# A nanobody against a staphylococcal acetyltransferase

The target is a GNAT-family acetyltransferase from Staphylococcus aureus.

Target sequence: MENIEHNYLNNGGQFWLAINNHQNIVGTIGLIRLDNNMSALKKMFVDKGYRNLKIGKKLLDKVIMTCKEQNIDGIYLGTIDKFISAQYFYSNNGFREIKRGDLPSSFPKLDVDNRFYYRNLKD

Starting nanobody: QLQLVESGGGLVQAGGSMRLSCAASGFIDDYIMGWHRQAPGKQRELVAKIVGGYTNYDDSVKGRFTISRDNTKNTVYLQMNSLKVEDTAVYYCAAALLDGGSSLTYWGQGTQVTVSS

Backbone model:
Amino acid sequence: MENIEHNYLNNGGQFWLAINNHQNIVGTIGLIRLDNNMSALKKMFVDKGYRNLKIGKKLLDKVIMTCKEQNIDGIYLGTIDKFISAQYFYSNNGFREIKRGDLPSSFPKLDVDNRFYYRNLKD
Amino acid sequence: QLQLVESGGGLVQAGGSMRLSCAASGFIDDYIMGWHRQAPGKQRELVAKIVGGYTNYDDSVKGRFTISRDNTKNTVYLQMNSLKVEDTAVYYCAAALLDGGSSLTYWGQGTQVTVSS
């Protein structure tokens, strides 16, 4: 059984880890706060051997729950066009693709990111 | 492109210590950082990785090696203690983005570590 741990990074970001029974990291997801009550998702990864175990969904659900607890209105993310499975995952989980110009100025762009997504969390 | 430059390798006697550094040309916060090594005639193997303050080690180095990162300096370290001749290898720094079934990995050029008896 994988355990999900929640931690804060030295830079003020939030981070979740999925850890297997052998204390190996099998998945991660991160979140940082942006201006105007928005947030940015930091890179999600799931170990190749764990992709069929819904670890990615479990990690994202933890992020969403935290966002709702903190009254965060939305989540932005960037990813790489070659990461096809990640893009489907985000689309299947309430994210829609947006243009680079739709990103808030406070968004921490990673130079390799070329596809962008947004999920609204307002009711 | 993220560039990675390893340093700190060299010759050390068995039982000794050495610290490797890996300087990145940009922010490493979002990467899985790791150290790999390749001995002559052998496959490259993972030695240690660090994600969000959590670390994993190959069994052969547990208790002797420590990986750490300083995101403000975009640098990753490998502290190697109680070195053995079997630790002799070229050590490579790696920065990986893994998402879904795809990966993007940047590699350094490597630094030689030679442990003499």
């Amino acid at each position: 059984m994988e355990n999900i741990e929640h931690n804060y990074l030295n830079n003020g970001g939030q981070f979740w880890l999925a850890i297997n029974n052998h204390q190996n990291i099998v998945g991660t997801i991160g979140l940082i706060r942006l201006d105007n009550n928005m947030s940015a998702l930091k890179k999600m990864f799931v170990d190749k051997g764990y992709r069929n175990l819904k670890i990615g969904k479990k990690l994202l659900d933890k992020v969403i729950m935290t966002c709702k607890e903190q009254n965060i209105d939305g989540i932005y993310l960037g990813t790489i066009d070659k990461f096809i499975s990640a893009q489907y995952f985000y689309s299947n989980n309430g994210f829609r693709e947006i243009k680079r110009g739709d990103l808030p100025s406070s968004f921490p762009k990673l130079d390799v990111d070329n596809r962008f997504y947004y999920r609204n969390l307002k009711d | 492109q993220l560039q990675l430059v390893e340093s700190g390798g060299g010759l050390v006697q068995a039982g000794g210590s050495m610290r490797l550094s890996c300087a990145a040309s940009g922010f490493i916060d979002d990467y899985i950082m790791g150290w790999h090594r390749q001995a002559p005639g052998k496959q490259r193997e993972l030695v240690a990785k660090i994600v969000g303050g959590y670390t994993n080690y190959d069994d052969s180095v547990k208790g002797r090696f420590t990986i750490s990162r300083d995101n403000t300096k975009n640098t990753v370290y490998l502290q190697m203690n109680s070195l053995k001749v079997e630790d002799t290898a070229v050590y490579y720094c790696a920065a990986a983005l893994l998402d879904g079934g795809s990966s993007l990995t940047y590699w350094g050029q490597g630094t030689q570590v030679t442990v003499s008896s």

Numbering is sequential along each chain, without an antibody scheme. The site offers a hydrophobic patch (F15, L17, I19, I25) to the binder's CDR2 loop, lysines K42 and K43 to CDR1, and F83 and Y90 to CDR3. Target F45 meets both CDR1 and CDR3.

All structures and binding changes here come from computation, not experiment. Each design is compared with the parent sequence, the best so far, and its swaps are kept only if predicted binding improves.

## 1. K49Y+V51L+G101W

The predicted effect of K49Y+V51L+G101W is unfavorable for binding. Binder V51 rests against target F15, I25 and T28, while binder K49 and G101 only graze the surface. The new design cannot be placed reliably, so crowding by the larger side chains is only a possibility.

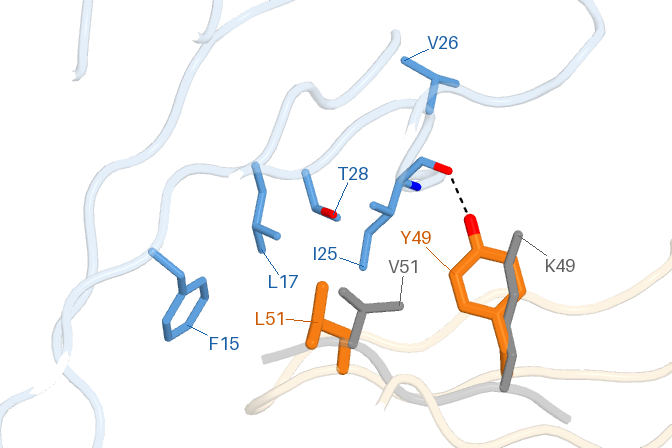
V51L and K49Y near target F15, I25 and T28, with old side chains gray, new ones orange and target residues blue. Throughout, dashed lines are the polar contacts of just the one model drawn; the description keeps to bonds found in a majority of the models.

## 2. G52R+Y54F

Predicted binding after G52R+Y54F remains comparable. Where glycine offers little, arginine lies against target F15 and hydrogen-bonds to T28 and the K43 backbone, while CDR3 gains backbone hydrogen bonds with target M44. However, binder position 54 loses target I19, and binder V51 loses target F15. Gains and losses may cancel, and neither swap is kept.

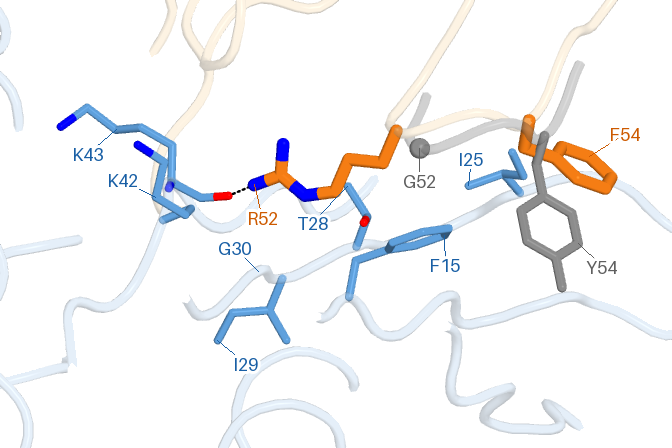
G52R and Y54F near target F15, I25, T28 and K43.

## 3. D99S+L104G

Within CDR3, D99S+L104G decreases predicted affinity. In the parent sequence, D99 hydrogen-bonds to target Y90 and touches F83 and A86, and binder L104 also leans on that phenylalanine. No dependable pose emerges, but the smaller residues plausibly leave its ring less covered.

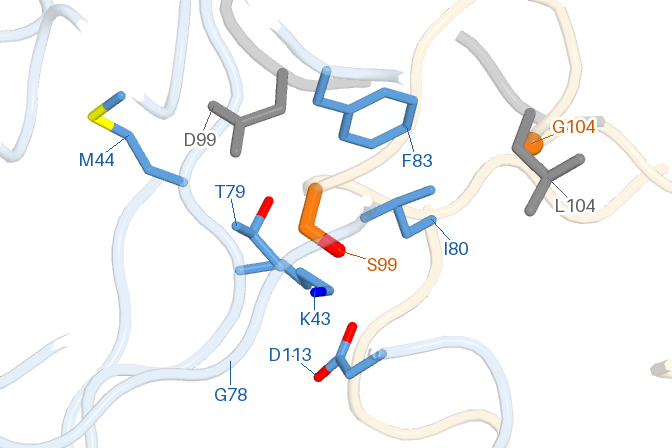
D99S and L104G, overlaid on the parent pose, near target M44, F83 and D113.

## 4. D30A+S103T

D30A+S103T is expected to impair binding. Binder D30 forms a salt bridge with target K42 and lies against K43, whereas binder S103 only brushes target F83. The new arrangement is uncertain, but alanine cannot pair with a lysine's charge, which may contribute.

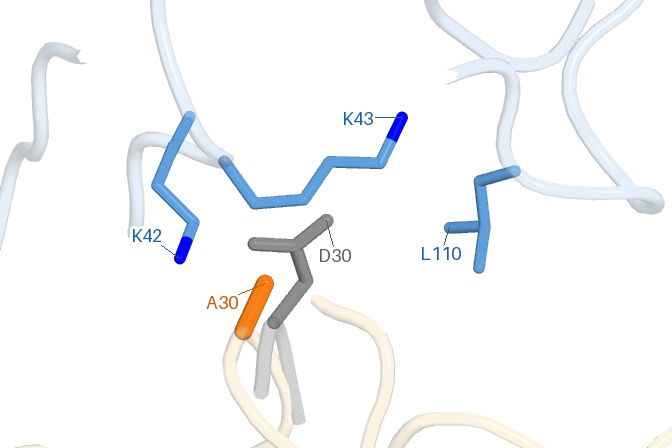
D30A, overlaid on the parent pose, near target K42, K43 and L110.

## 5. L97D+D99I

The binder carrying L97D+D99I roughly matches the parent sequence in predicted binding, but sits differently. Binder L97 touches target K43, F83 and L110, whereas aspartate there finds no lasting partner. Binder position 99 leaves target F83, A86 and Y90 for the target's L9, I32 and K42. This new packing may offset the losses, and the swaps are not retained.

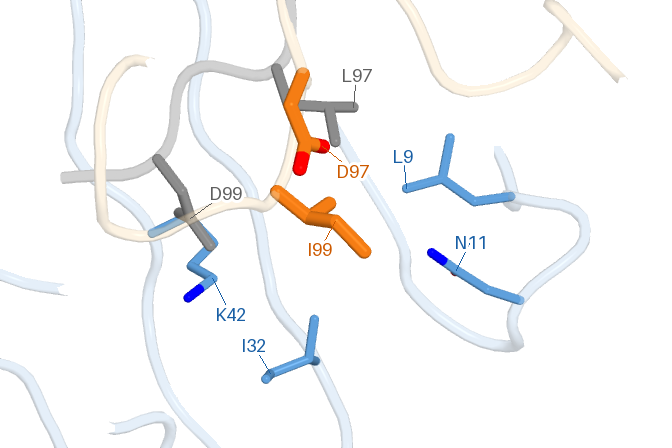
L97D and D99I near target L9, I32 and K42, with the parent overlaid on the new pose.

## 6. N56L+D99Y+L104I

For N56L+D99Y+L104I, the computed effect on binding is unfavorable. Binder N56 hydrogen-bonds to the backbone of target Q23 and I25, which a leucine side chain cannot do. The other swaps reshape residues beside target F83, and without a trustworthy pose the cause stays open.

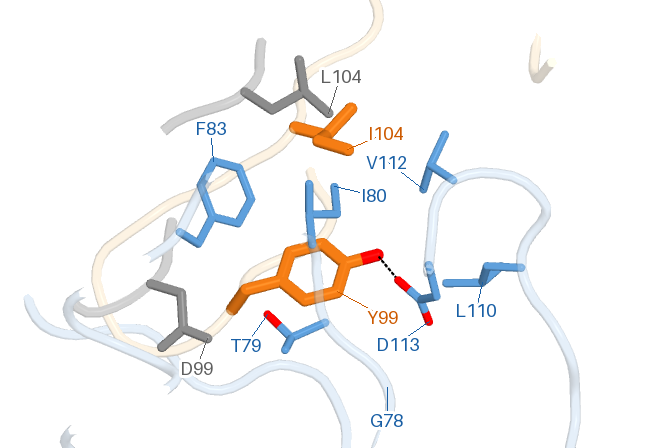
D99Y and L104I near target I80, F83 and L110.

## 7. G52Y+N56I+D99I

Modelled binding deteriorates after G52Y+N56I+D99I. A large ring replaces the glycine near target L9 and F15, and the isoleucines remove side-chain hydrogen bonds to target Q23, I25 and Y90. Bulk or lost polarity could be responsible, although the geometry is unresolved.

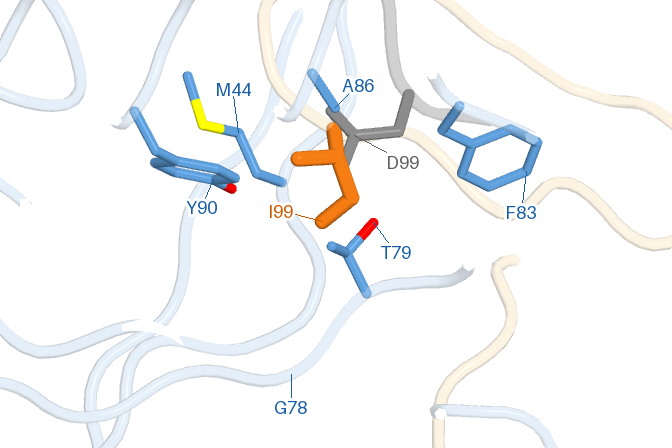
D99I near target F83, A86 and Y90.

## 8. V51F+S102P

The V51F+S102P change lowers the binder's predicted affinity. Phenylalanine may be too large for valine's place among target F15, I25 and T28, while proline restricts CDR3 where serine meets target F83. No reliable structure distinguishes these explanations.

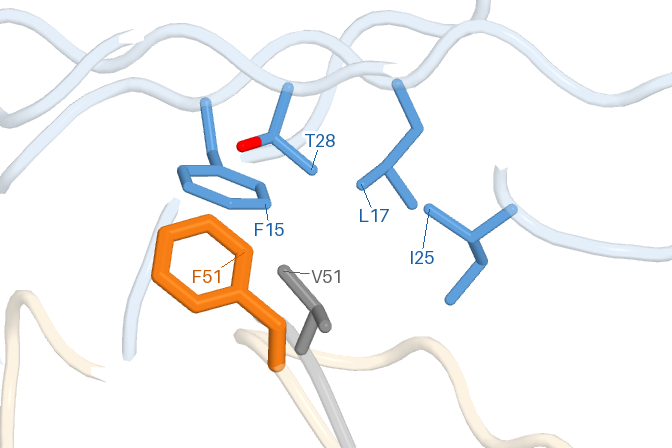
V51F, overlaid on the parent pose, near target F15, I25 and T28.

## 9. V51D+L104R

V51D+L104R is predicted to impair binding severely. Both swaps put charges at hydrophobic contacts, the first against target F15 and I25, the second against target F83. No clear pose results, but the cost of removing water from charged groups could explain the large decline.

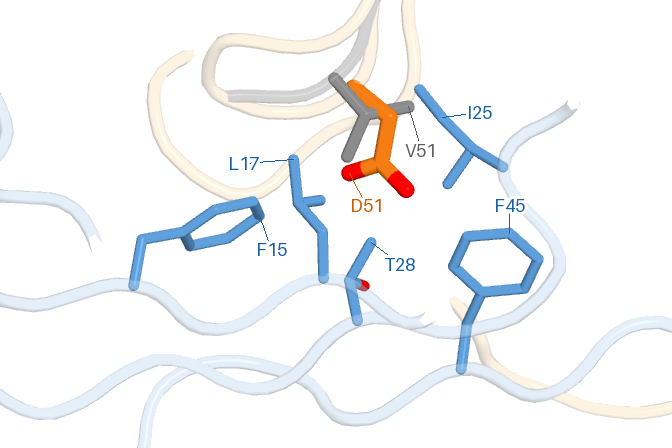
V51D, overlaid on the parent pose, near target F15, I25 and F45.

## 10. I32L+S102P

The design carrying I32L+S102P underperforms the parent sequence in computed binding. Binder I32 originally touches target F45, and binder S102 touches target F83. Leucine changes side-chain branching and proline constrains the backbone, but with the placement uncertain, neither can be singled out.

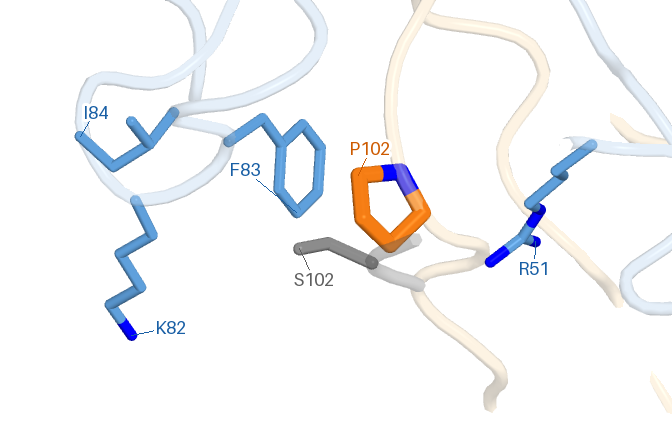
S102P near target K82, F83 and I84.

## 11. V51Q+D99P+G101E

The modelled effect of V51Q+D99P+G101E is unfavorable for binding. Glutamine brings a polar group to the patch around target F15, and proline cannot retain the hydrogen bond to target Y90. Glutamate replaces a glycine near target R51, but no credible pose supports a compensating salt bridge.

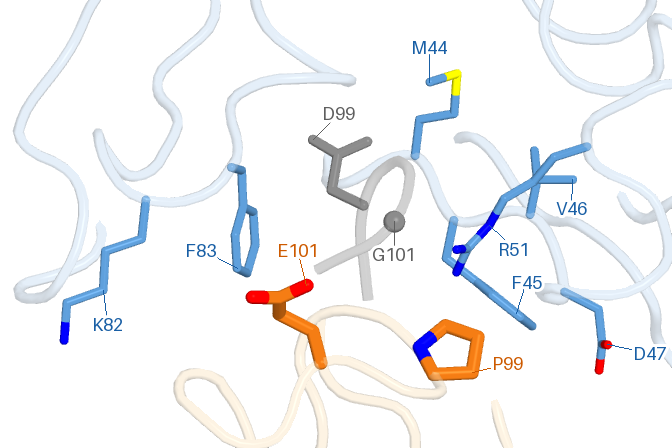
D99P and G101E, overlaid on the parent pose, near target M44, R51 and F83.

## 12. D99S+S102N

After D99S+S102N, predicted binding deteriorates. Both original residues contact target F83, and the aspartate also bonds to target Y90. The replacements remain polar but differ in reach. With no settled pose, the contacts do not explain the decline.

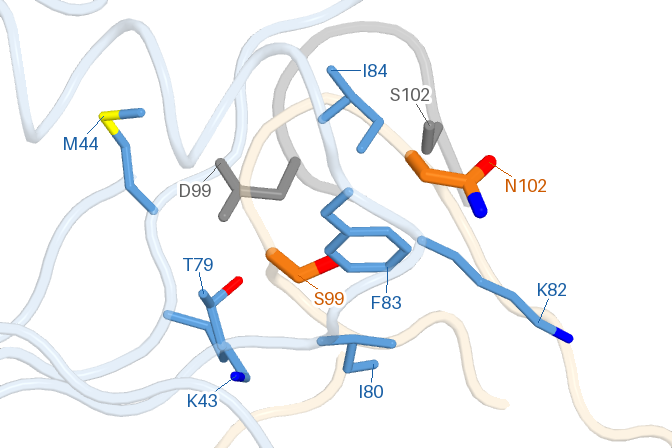
D99S and S102N, overlaid on the parent pose, near target M44, K82 and F83.

## 13. L97F+S103T

Within CDR3, L97F+S103T decreases computed affinity. Binder L97 fits among target K43, F83 and L110, while binder S103 is peripheral. A rigid ring may suit that space less well than leucine, though the complex is too uncertain to show it.

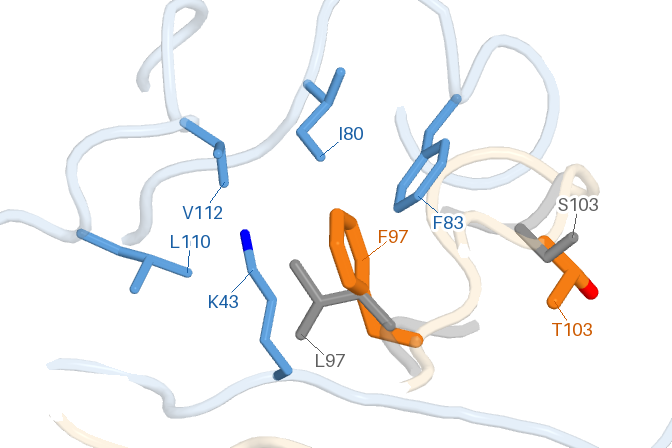
L97F and S103T, overlaid on the parent pose, near target K43, F83 and L110.

## 14. G101D+S103Y

G101D+S103Y is expected to weaken binding. Binder G101 skims target R51 and S85, and binder S103 skims target F83, so little direct contact is at stake. The design has no well-defined placement, and altered loop shape is one possible cause.

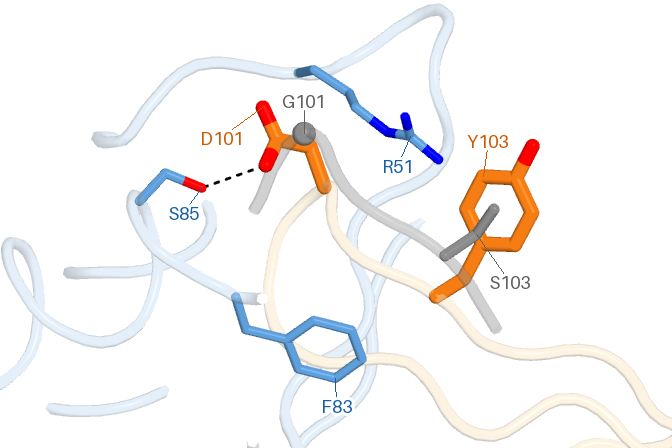
G101D and S103Y near target R51, F83 and S85.

## 15. G52M+L104A

With G52M+L104A, the binder falls short of the parent sequence in predicted binding. Methionine adds a long, flexible chain near target L9 and F15, while alanine shortens a side chain resting on target F83. Lost packing may outweigh any gain, but no firm pose confirms this.

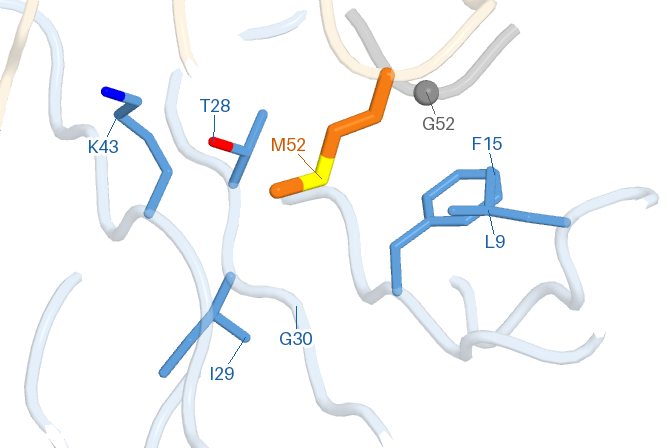
G52M near target L9, F15 and T28.

## 16. D29H+Y54F

The predicted effect of D29H+Y54F on binding is unfavorable. Histidine removes a negative charge at the fringe of target K42, and phenylalanine removes the hydroxyl from a ring touching target L17, I19 and I25. The pose is indeterminate. Y54F appears tolerated in design 2, which casts suspicion on D29H without isolating it.

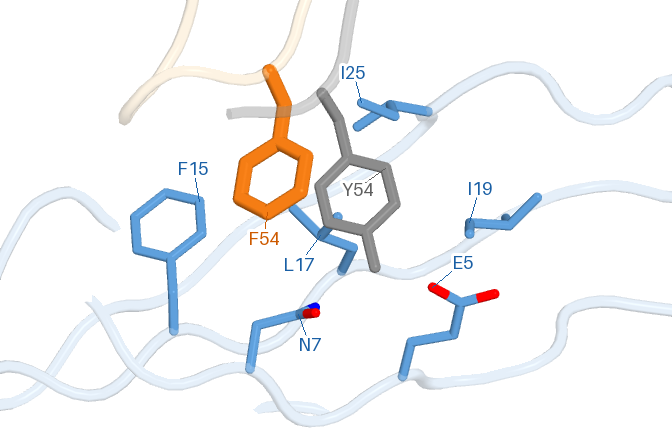
Y54F near target L17, I19 and I25.

## 17. G52V+N56Y+D99S

Predicted binding after G52V+N56Y+D99S improves greatly, and this design becomes the parent sequence. In a shifted pose, valine packs against target L9 and F15, which glycine hardly reaches. Tyrosine trades asparagine's hydrogen bonds for packing against target Q23 and N24. Binder position 99 leaves target F83, A86 and Y90, pairing backbones with target M44 and hydrogen-bonding to D113, which an aspartate would tend to repel.

Binder D30 moves its salt bridge from target K42 to K43, which also bonds to the backbone of binder D29. Binder K49 gains a hydrogen bond to target N24, while binder V51 and L97 lose target T28 and K43, respectively. Since D99S also occurs in the unfavorable designs 3 and 12, the credit belongs to the combination.

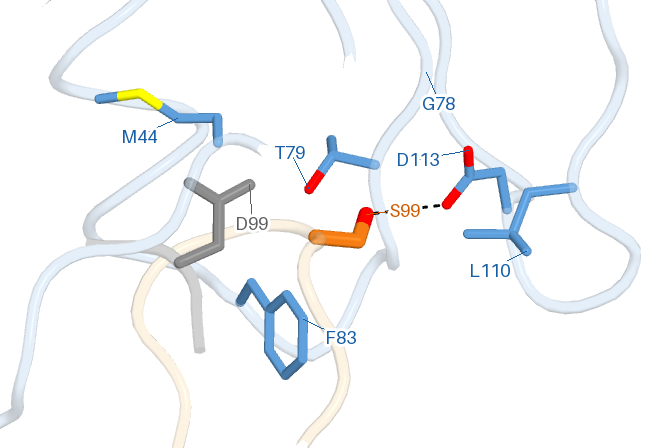
D99S near target M44, F83 and D113, with the parent overlaid on the new pose.

## 18. I32L+A96D

The I32L+A96D change increases predicted affinity over the new parent sequence, and both swaps are kept. Binder L32 retains target F45 and adds I25. Binder D96 meets target F45, where alanine has no consistent contact, and binder V51 regains target T28. Closer packing may explain the gain, although the contacts show no role for aspartate's charge. I32L also appears in the unfavorable design 10, so its companions seem to matter.

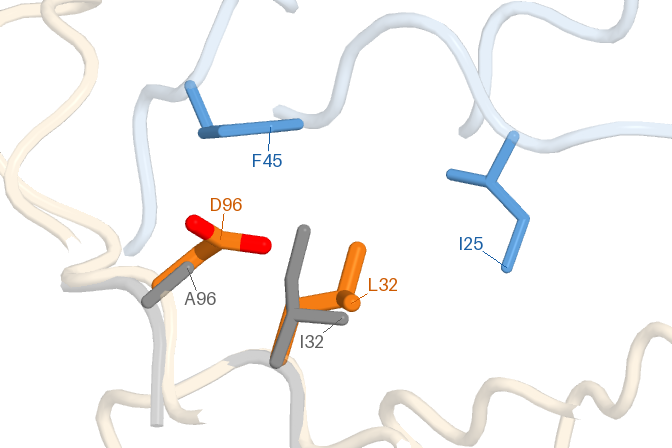
I32L and A96D near target I25 and F45.

## What the target wants

The best design carries I32L+G52V+N56Y+A96D+D99S. It is predicted to bind far better than the start, with moderate confidence in its modelled interface.

Final sequence: QLQLVESGGGLVQAGGSMRLSCAASGFIDDYLMGWHRQAPGKQRELVAKIVVGYTYYDDSVKGRFTISRDNTKNTVYLQMNSLKVEDTAVYYCAADLLSGGSSLTYWGQGTQVTVSS

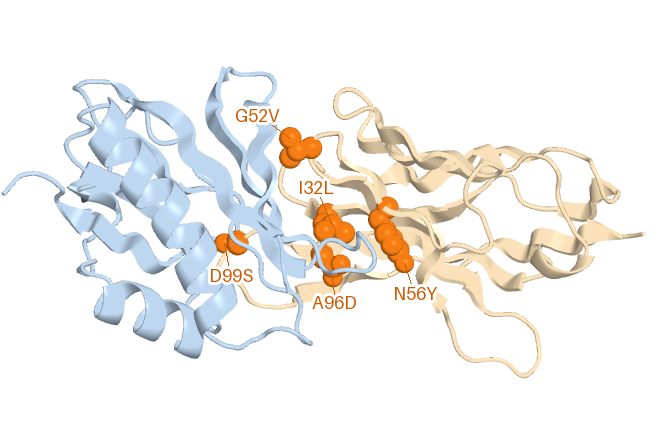
The final complex, with the target pale blue, the binder pale orange and side chains that differ from the start as orange spheres.

The predictions favor aliphatic binder residues L32, V51 and V52 across target L9, F15, I25 and F45. Beside them, aromatic binder Y54 covers target L17 and I19, and binder Y56 covers target Q23 and N24. In CDR3, D96 and L98 meet target F45, while binder S102 and L104 meet target F83.

The favored polar contacts pair acidic binder D29 and D30 with target K43, binder K49 with target N24, and the small hydroxyl side chain of binder S99 with target D113. The backbones of binder S99 and G101 bond to that of target M44.

The predictions argue against bulk or polarity at binder position 51, shrinking or charging 104, proline at 102, and removing the CDR1 acids. Charges at 51 and 104 together fare worst. Every swap is tested alongside others, so these preferences remain inferences from combinations.